Designing an antibody against a DUF7455 domain-containing protein

An arginine in a cysteine-rich loop was the landmark of this site on the target, a DUF7455 domain-containing protein. Nearby lay an aspartate, a short strand and a helical stretch bearing histidines and nonpolar side chains. The binder was an antibody Fv. All structures and outcomes described here were predicted by a structural model, and although plausible, they were not verified by experiment.

Target sequence: MTTAVADRKLTTVDRCDRCGAQAYVRVVLGASGGELLFCAHHARAVEPNLRPLSSDWHDETGRLHEKAPVPVD

Starting antibody: VH: QVQLQESGAGLVKPSETLSLTCGVAGGSISDGTWSWIRQPPGKGLEWIGEIDRRGMTFYNPSLKSRVTISVDTSKSQFSLKLSSVTAADTAVYYCARPLDSQEHNDALKYWGQGTLVTVSS VL: DIQMTQSPSILSASVGDRVTITCRASQSIDNDLAWYQQKPGKAPTLVIYDASKLQSGVPSRFSGTESGTEFTLTISSLQPDDFATYYCQQTALLPWTFGQGTKLEIK

The predicted pose of the binder on its target:
């Protein structure tokens, strides 16, 4: 068990729990410690309701501005 | 093609719990988001809540903590419980599923036929 | 919560007419807007998603457009099968919310 597990970088295997698209946000719930993954759209849609309940809100949506995205996603 | 069918008691007494089940055919229940919608007679549509593929539930704040949505993957069913009902909870209840194949899309493509639940003493 | 306001509440029209139904969001929702058709005693059916994309199997006389927070459903040449109630729905922010509906009636 480690305290740093929540900092791992999201990759193409990390899928949004609502739609299955690539996840760019990982959420850890404070009460349960449960982990949820969201695409940028669904993260925005749930943030007002879910972020206050989270102990960690790991947001990589800034990577949507990076050059040379995978053309087949 | 996903097909949805609501079932449950059509008459519920005030203060009791409304309980409905939605049977899912033609798709994997563990791969989707599953929603409940209601419509009071002659009125508009209200989103009740949903459960995602990880089992996380999201509920309409207007129903507060009276709502429970759950999934039984072994039976290909998801269900709705609404506690402490009043006459205001009389409505047609629909189960529904969004259009997953369009990525990032929460529009509801698949709907059950709807079932009327009347709250009456 | 995001409020969706439809207009008009009731629209009377004849077969062959071009009709428009409007939905206004209380805040920006990008293109996260769907349109549904509902006939009496039936479940709603999806017509438009992402504000302007036509659902499979829906006739091409249906179209959707957006400008800011205003969304429009257009039927270019009204057919008898199109008399129904229409609802918009936003899917930008939980809870998902619907407009109050527009009943399209035969004149």
């Amino acid at each position: 068990m480690t305290t740093a597990v929540a900092d791992r970088k999201l990759t193409t295997v990390d899928r949004c729990d609502r739609c299955g698209a690539q996840a760019y946000v990982r959420v850890v719930l404070g009460a349960s410690g449960g982990e949820l993954l969201f695409c940028a759209h669904h993260a925005r849609a749930v943030e007002p309701n879910l972020r206050p309940l989270s102990s960690d809100w790991h947001d990589e949506t800034g990577r949507l501005h990076e050059k040379a995205p995978v053309p087949v996603d | 093609q996903v097909q949805l069918q609501e079932s449950g008691a059509g008459l519920v007494k005030p203060s009791e719990t409304l309980s409905l089940t939605c049977g899912v055919a033609g798709g994997s229940i563990s791969d989707g988001t599953w929603s409940w919608i209601r419509q009071p007679p002659g009125k508009g549509l209200e989103w009740i809540g949903e459960i995602d593929r990880r089992g996380m539930t999201f509920y309409n704040p207007s129903l507060k903590s009276r709502v429970t949505i759950s999934v039984d993957t072994s039976k290909s069913q998801f269900s709705l419980k609404l506690s402490s009902v009043t006459a205001a909870d009389t409505a047609v209840y629909y189960c529904a599923r969004p259009l997953d194949s369009q990525e990032h899309n929460d529009a509801l493509k698949y709907w059950g036929q709807g079932t009327l639940v009347t709250v009456s003493s | 919560d995001i409020q969706m306001t439809q207009s008009p509440s009731i629209l009377s029209a004849s077969v062959g007419d071009r009709v428009t139904i409007t939905c206004r969001a209380s805040q920006s929702i990008d293109n996260d807007l769907a349109w549904y058709q509902q006939k009496p005693g039936k479940a709603p059916t999806l017509v438009i998603y992402d504000a302007s994309k036509l659902q499979s199997g829906v006739p091409s006389r249906f179209s959707g457009t957006e400008s800011g927070t205003e969304f429009t459903l257009t039927i270019s040449s009204l057919q008898p099968d199109d008399f129904a109630t229409y609802y918009c729905q936003q899917t930008a922010l939980l809870p998902w919310t619907f407009g109050q509906g527009t009943k399209l009636e035969i004149k």

Numbering ran sequentially along each chain, without an antibody numbering scheme. At the start, that arginine, target R18, formed salt bridges with heavy-chain E50 and D106, while the light chain lay against the helical stretch from target H41 to P48. Each design was made from, and compared with, the best so far, called the template.

The first design combined heavy-chain D to F at position 100 with light-chain D to N at position 32. With these in place, predicted binding stayed about level. Heavy-chain D100 had lacked a steady partner, whereas the new ring rested against target R18 and C19. Neutral light-chain N32 lost the salt bridge to target R44 and only grazed H41, and light-chain D30 also lost its bridge to R44. New packing may have offset lost charge pairing, and neither mutation was kept.

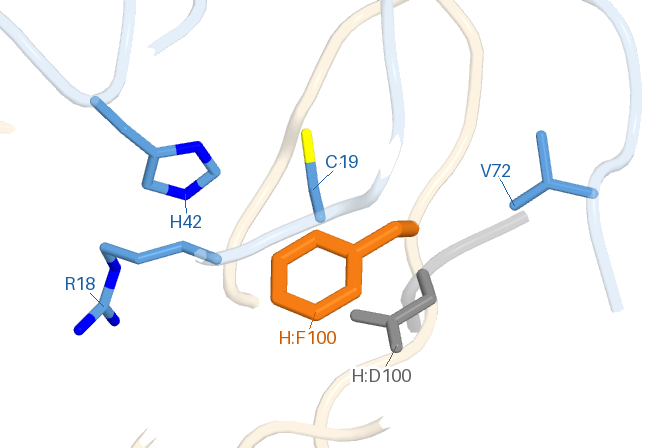
Heavy-chain D to F at position 100, with the old binder laid onto the new pose, the old side chain gray, the new one orange and target R18, C19, H42 and V72 blue. The close-ups each come from a single predicted structure, whose polar contacts are dashed; the text counts only contacts that most of the models share.

The variant with light-chain L to N at position 94 was predicted to keep roughly the affinity of the template. Its hydrogen bond to target A45 survived, as suits a bond between backbones. The leucine's contact with target V46 disappeared, while heavy-chain D52 and F58 gained contacts with target R18 and F38, respectively. The leucine side chain thus seemed replaceable, but the template stood.

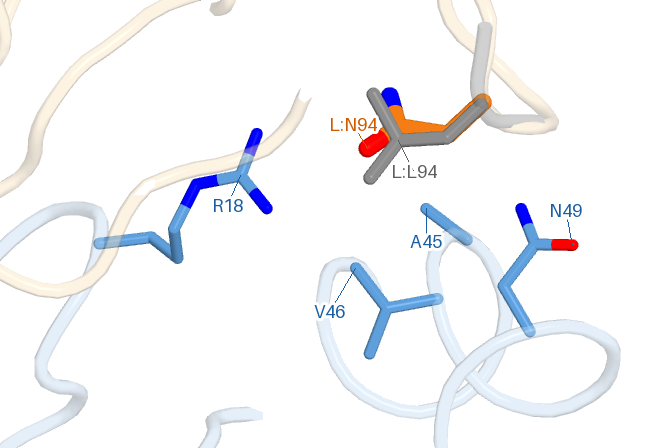
Light-chain L to N at position 94, beside target A45, V46 and N49.

Bearing heavy-chain R to W at position 54, the antibody was predicted to bind less strongly. The arginine had lain along target D17, paired with its charge and hydrogen-bonded to the backbone of target E35. The variant could not be placed reliably, so its contacts were unknown, but tryptophan's inability to form that salt bridge was a likely cost.

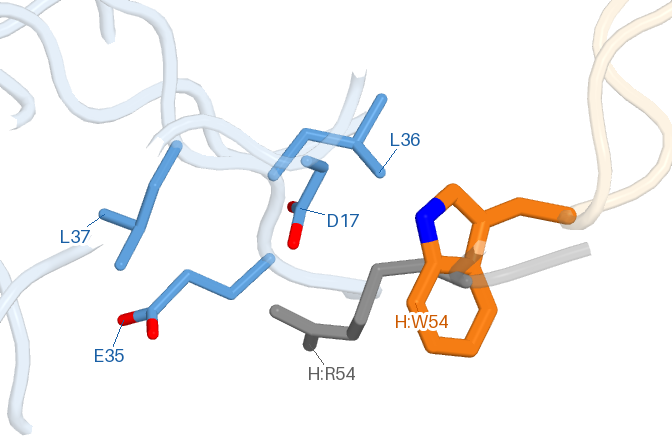
Heavy-chain R to W at position 54, with target D17, E35 and L36.

The next design carried heavy-chain R to F at position 53 and F to I at position 58. Its computed binding strength seemed lower than the template's. Heavy-chain R53 had rested against target D17, and F58 against target V46. No dependable arrangement emerged for the variant. Either removing a positive charge near an aspartate or shrinking an aromatic side chain could have been responsible.

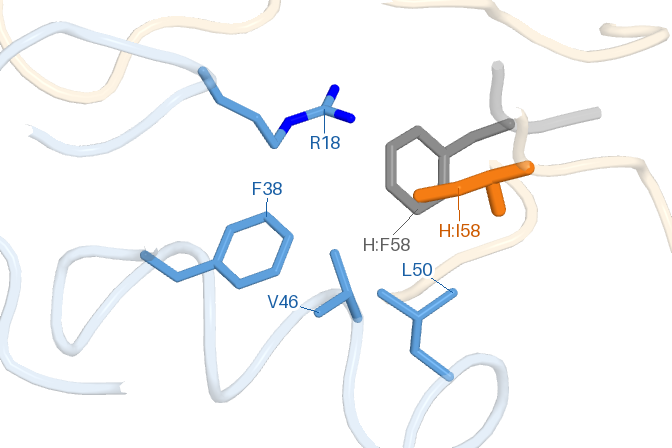
Heavy-chain F to I at position 58, with target F38, V46 and L50.

With heavy-chain R to K at position 54 and H to E at position 104 in place, predicted binding rose. Lysine preserved the arginine's interactions with target D17 and E35 and also reached L36. Glutamate kept the histidine's contact with target C39 but exchanged H41 for C19 and A21. Heavy-chain Q102 also met target A21, although light-chain D30 lost its bridge to target R44. A closer fit to the loop and strand may have helped, but neither mutation could be credited alone. Both entered the template.

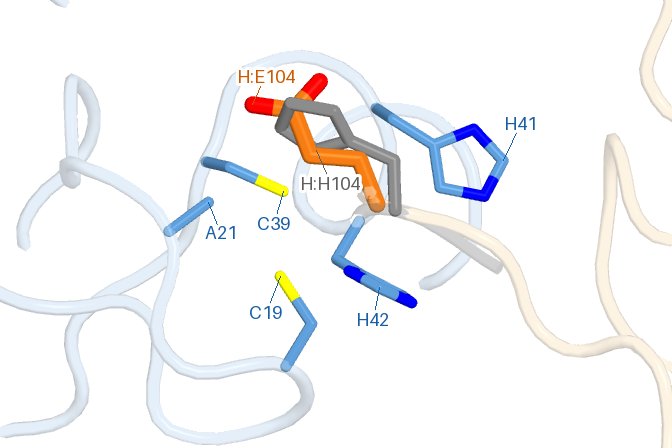
Heavy-chain H to E at position 104, among target C19, A21, C39 and H41.

The variant pairing heavy-chain K to Y at position 54 with light-chain D to W at position 30 was expected to lose affinity. Tyrosine still touched target D17, but without the salt bridge or the hydrogen bond to target E35. Tryptophan settled against target R44, and light-chain D32 gained a bridge to that residue, while heavy-chain packing against target R18, C19 and G20 loosened. As with tryptophan at position 54, the missing positive charge was a plausible cause, and the pair was dropped.

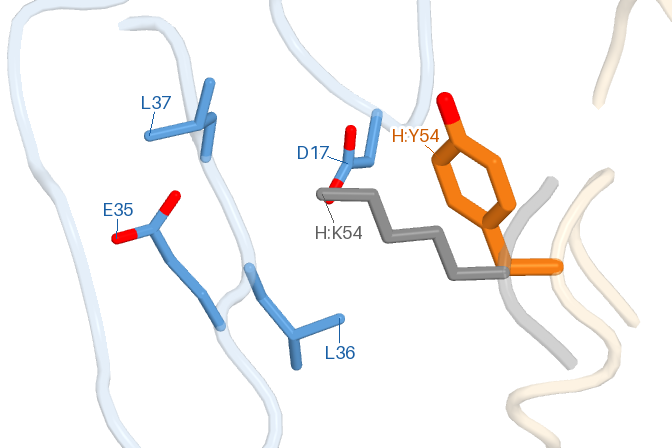
Heavy-chain K to Y at position 54, near target D17, E35 and L36.

Bearing heavy-chain M to L at position 56, the antibody bound more strongly in the model. Methionine had touched target L36, whereas leucine lay against both L36 and L50, and neighbouring heavy-chain F58 gained contact with target N49. The branched, less flexible side chain probably fitted this nonpolar patch between strand and helix better. The mutation was carried forward, despite a lost contact between heavy-chain E104 and target C19.

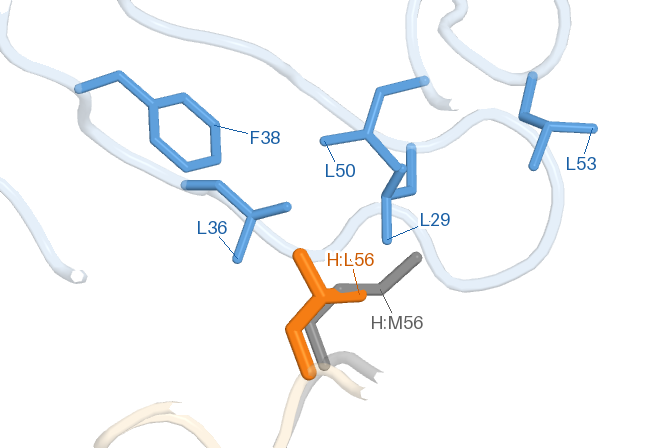
Heavy-chain M to L at position 56, among target L29, L36, F38 and L50.

For heavy-chain S to K at position 101 together with light-chain L to S at position 94, modelled binding seemed weaker than for the template. Position 101 only brushed target C19 with either side chain. Light-chain S94 held the backbone bond to target A45 but let go of V46. Heavy-chain R53 gained a salt bridge to target D17, and heavy-chain F58 traded target N49 for R18. Since asparagine at position 94 had lost V46 without evident cost, these contacts did not clearly explain the decline.

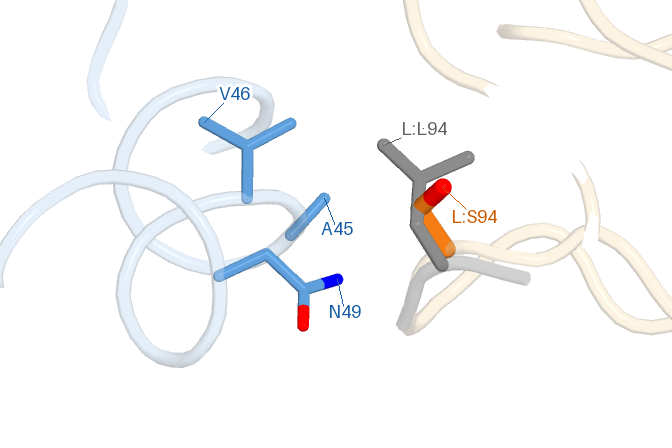
Light-chain L to S at position 94, beside target A45, V46 and N49.

With heavy-chain E to W at position 50 and light-chain L to Y at position 94 in place, predicted binding fell sharply. The glutamate had formed a salt bridge with target R18, and the leucine had sat against target A45 and V46. The model found no trustworthy placement for this design. Removing a partner of R18 while adding large rings plausibly disturbed both charge and fit, though each mutation's share was unknown.

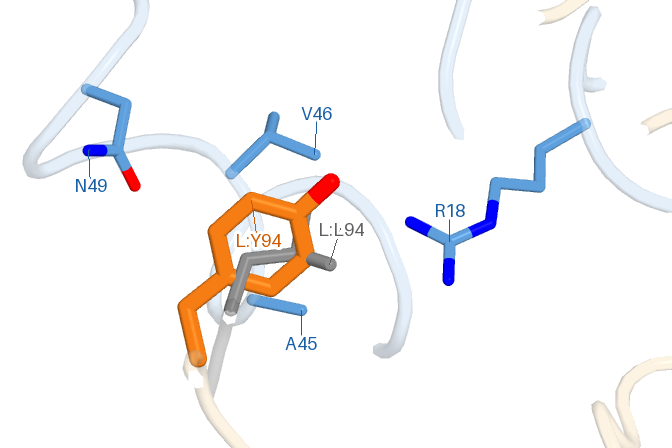
Light-chain L to Y at position 94, with target R18, A45 and V46.

The variant with heavy-chain Q to G at position 102 was predicted to retain about the same affinity. Glycine gave up the glutamine's packing against target G20 and A21 but preserved the backbone hydrogen bond to C19. The side chain apparently contributed little, and the template was left unchanged.

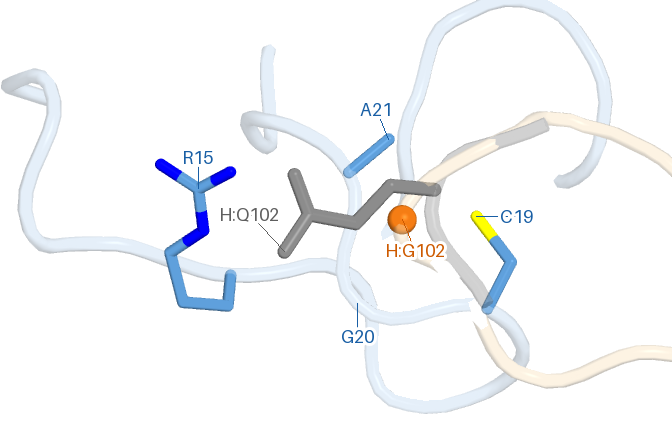
Heavy-chain Q to G at position 102, beside target C19, G20 and A21.

Bearing heavy-chain K to R at position 54 and F to S at position 58, the antibody was predicted to bind far less strongly. Lysine had engaged target D17, E35 and L36, and phenylalanine had covered target V46, N49 and L50. The new contacts were too uncertain to read. Because arginine had served at position 54 in the starting antibody, suspicion fell mainly on serine, which is too small and polar to stand in for the ring.

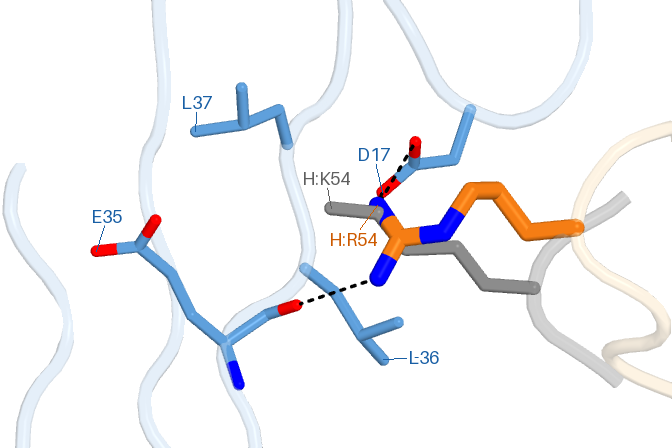
Heavy-chain K to R at position 54, with target D17, E35 and L36.

Computed binding strength for light-chain L to Y at position 93 seemed lower than for the template. Leucine had nestled against target A45 and P48, whereas tyrosine lay against R44 instead, and light-chain D32 gained contact with target H41. The larger ring probably could not fit the compact nonpolar surface offered by the alanine and proline.

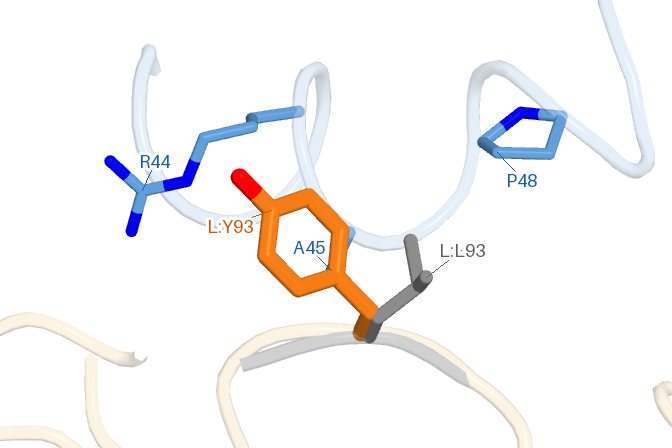
Light-chain L to Y at position 93, near target R44, A45 and P48.

With light-chain L to I at position 93 in place, predicted binding rose. Isoleucine stayed on target P48, though it left A45. The backbone of light-chain S28 gained a hydrogen bond to target R44, and light-chain D32 met target H41. That H41 contact had also appeared with tyrosine, so the likelier explanation was that the altered branching held P48 while letting the neighbouring antibody loop settle against R44. This design became the template.

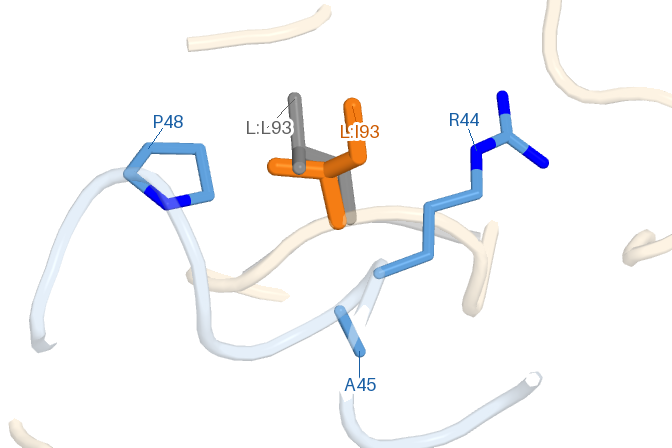
Light-chain L to I at position 93, near target R44, A45 and P48.

On this template, heavy-chain Q to G at position 102 was again expected to leave affinity about the same. Here the glutamine's contact with target G20 gave way to a backbone hydrogen bond with C19. The exchange seemed even, and glutamine stayed.

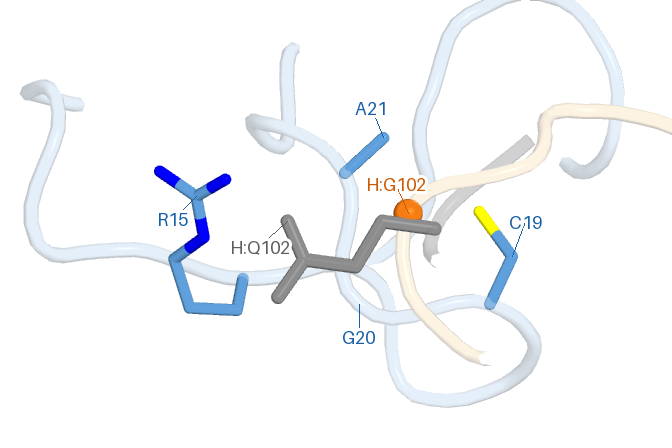
Heavy-chain Q to G at position 102, with target R15, C19, G20 and A21.

Bearing both heavy-chain Q to G at position 102 and light-chain D to N at position 32, the antibody bound with essentially unchanged strength in the model. Glycine again traded target G20 for the backbone bond to C19. Light-chain D32 had leaned on target H41, while asparagine only skimmed H41 and R44. The aspartate had no salt bridge to lose in this template, which may explain the tolerance. Neither mutation was adopted.

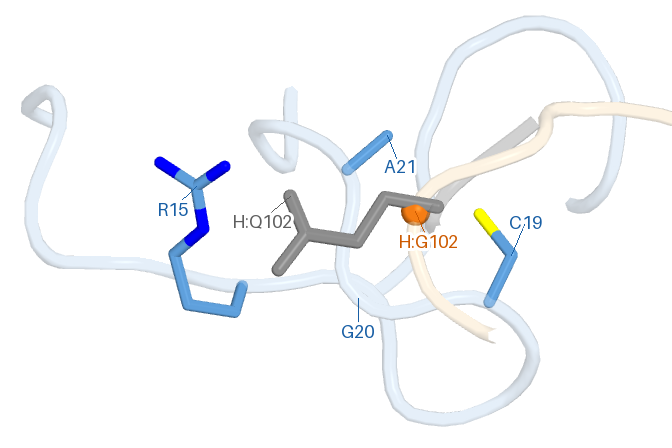
Heavy-chain Q to G at position 102, near target C19, G20 and A21.

The best design overall therefore carried heavy-chain R to K at position 54, M to L at position 56 and H to E at position 104, with light-chain L to I at position 93. Its predicted binding was far better than that of the starting antibody, and its interface was modelled with moderate confidence.

Final antibody: VH: QVQLQESGAGLVKPSETLSLTCGVAGGSISDGTWSWIRQPPGKGLEWIGEIDRKGLTFYNPSLKSRVTISVDTSKSQFSLKLSSVTAADTAVYYCARPLDSQEENDALKYWGQGTLVTVSS VL: DIQMTQSPSILSASVGDRVTITCRASQSIDNDLAWYQQKPGKAPTLVIYDASKLQSGVPSRFSGTESGTEFTLTISSLQPDDFATYYCQQTAILPWTFGQGTKLEIK

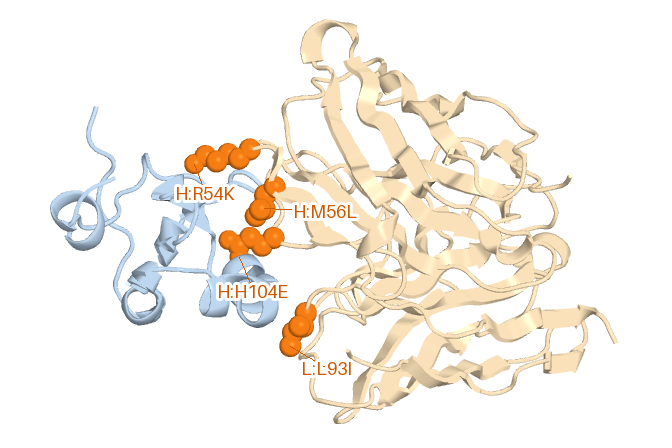
The whole final complex, with the target pale blue, the antibody pale orange and the side chains that differ from the start as orange spheres.

Taken together, the predictions favored matching charges at the target's loop: acidic heavy-chain E50 and D106 around target R18, with D106 also bonding to target H41 and H42, and a slender positive side chain at heavy-chain position 54 for target D17. Heavy-chain E104 lay against target A21 and C39, although its benefit was never separated from that of K54. For the target's nonpolar surface, they favored heavy-chain leucine at position 56 against L50, heavy-chain phenylalanine at position 58 across V46, N49 and L50, and light-chain isoleucine at position 93 on P48.

Heavy-chain position 102 tolerated glycine, and light-chain positions 32 and 94 tolerated asparagine, with position 94 keeping its backbone bond to target A45. The predictions argued against aromatic rings at heavy-chain position 54 and light-chain position 93 and, on the evidence of paired mutations only, against shrinking heavy-chain F58 or replacing heavy-chain E50 with a bulky neutral residue.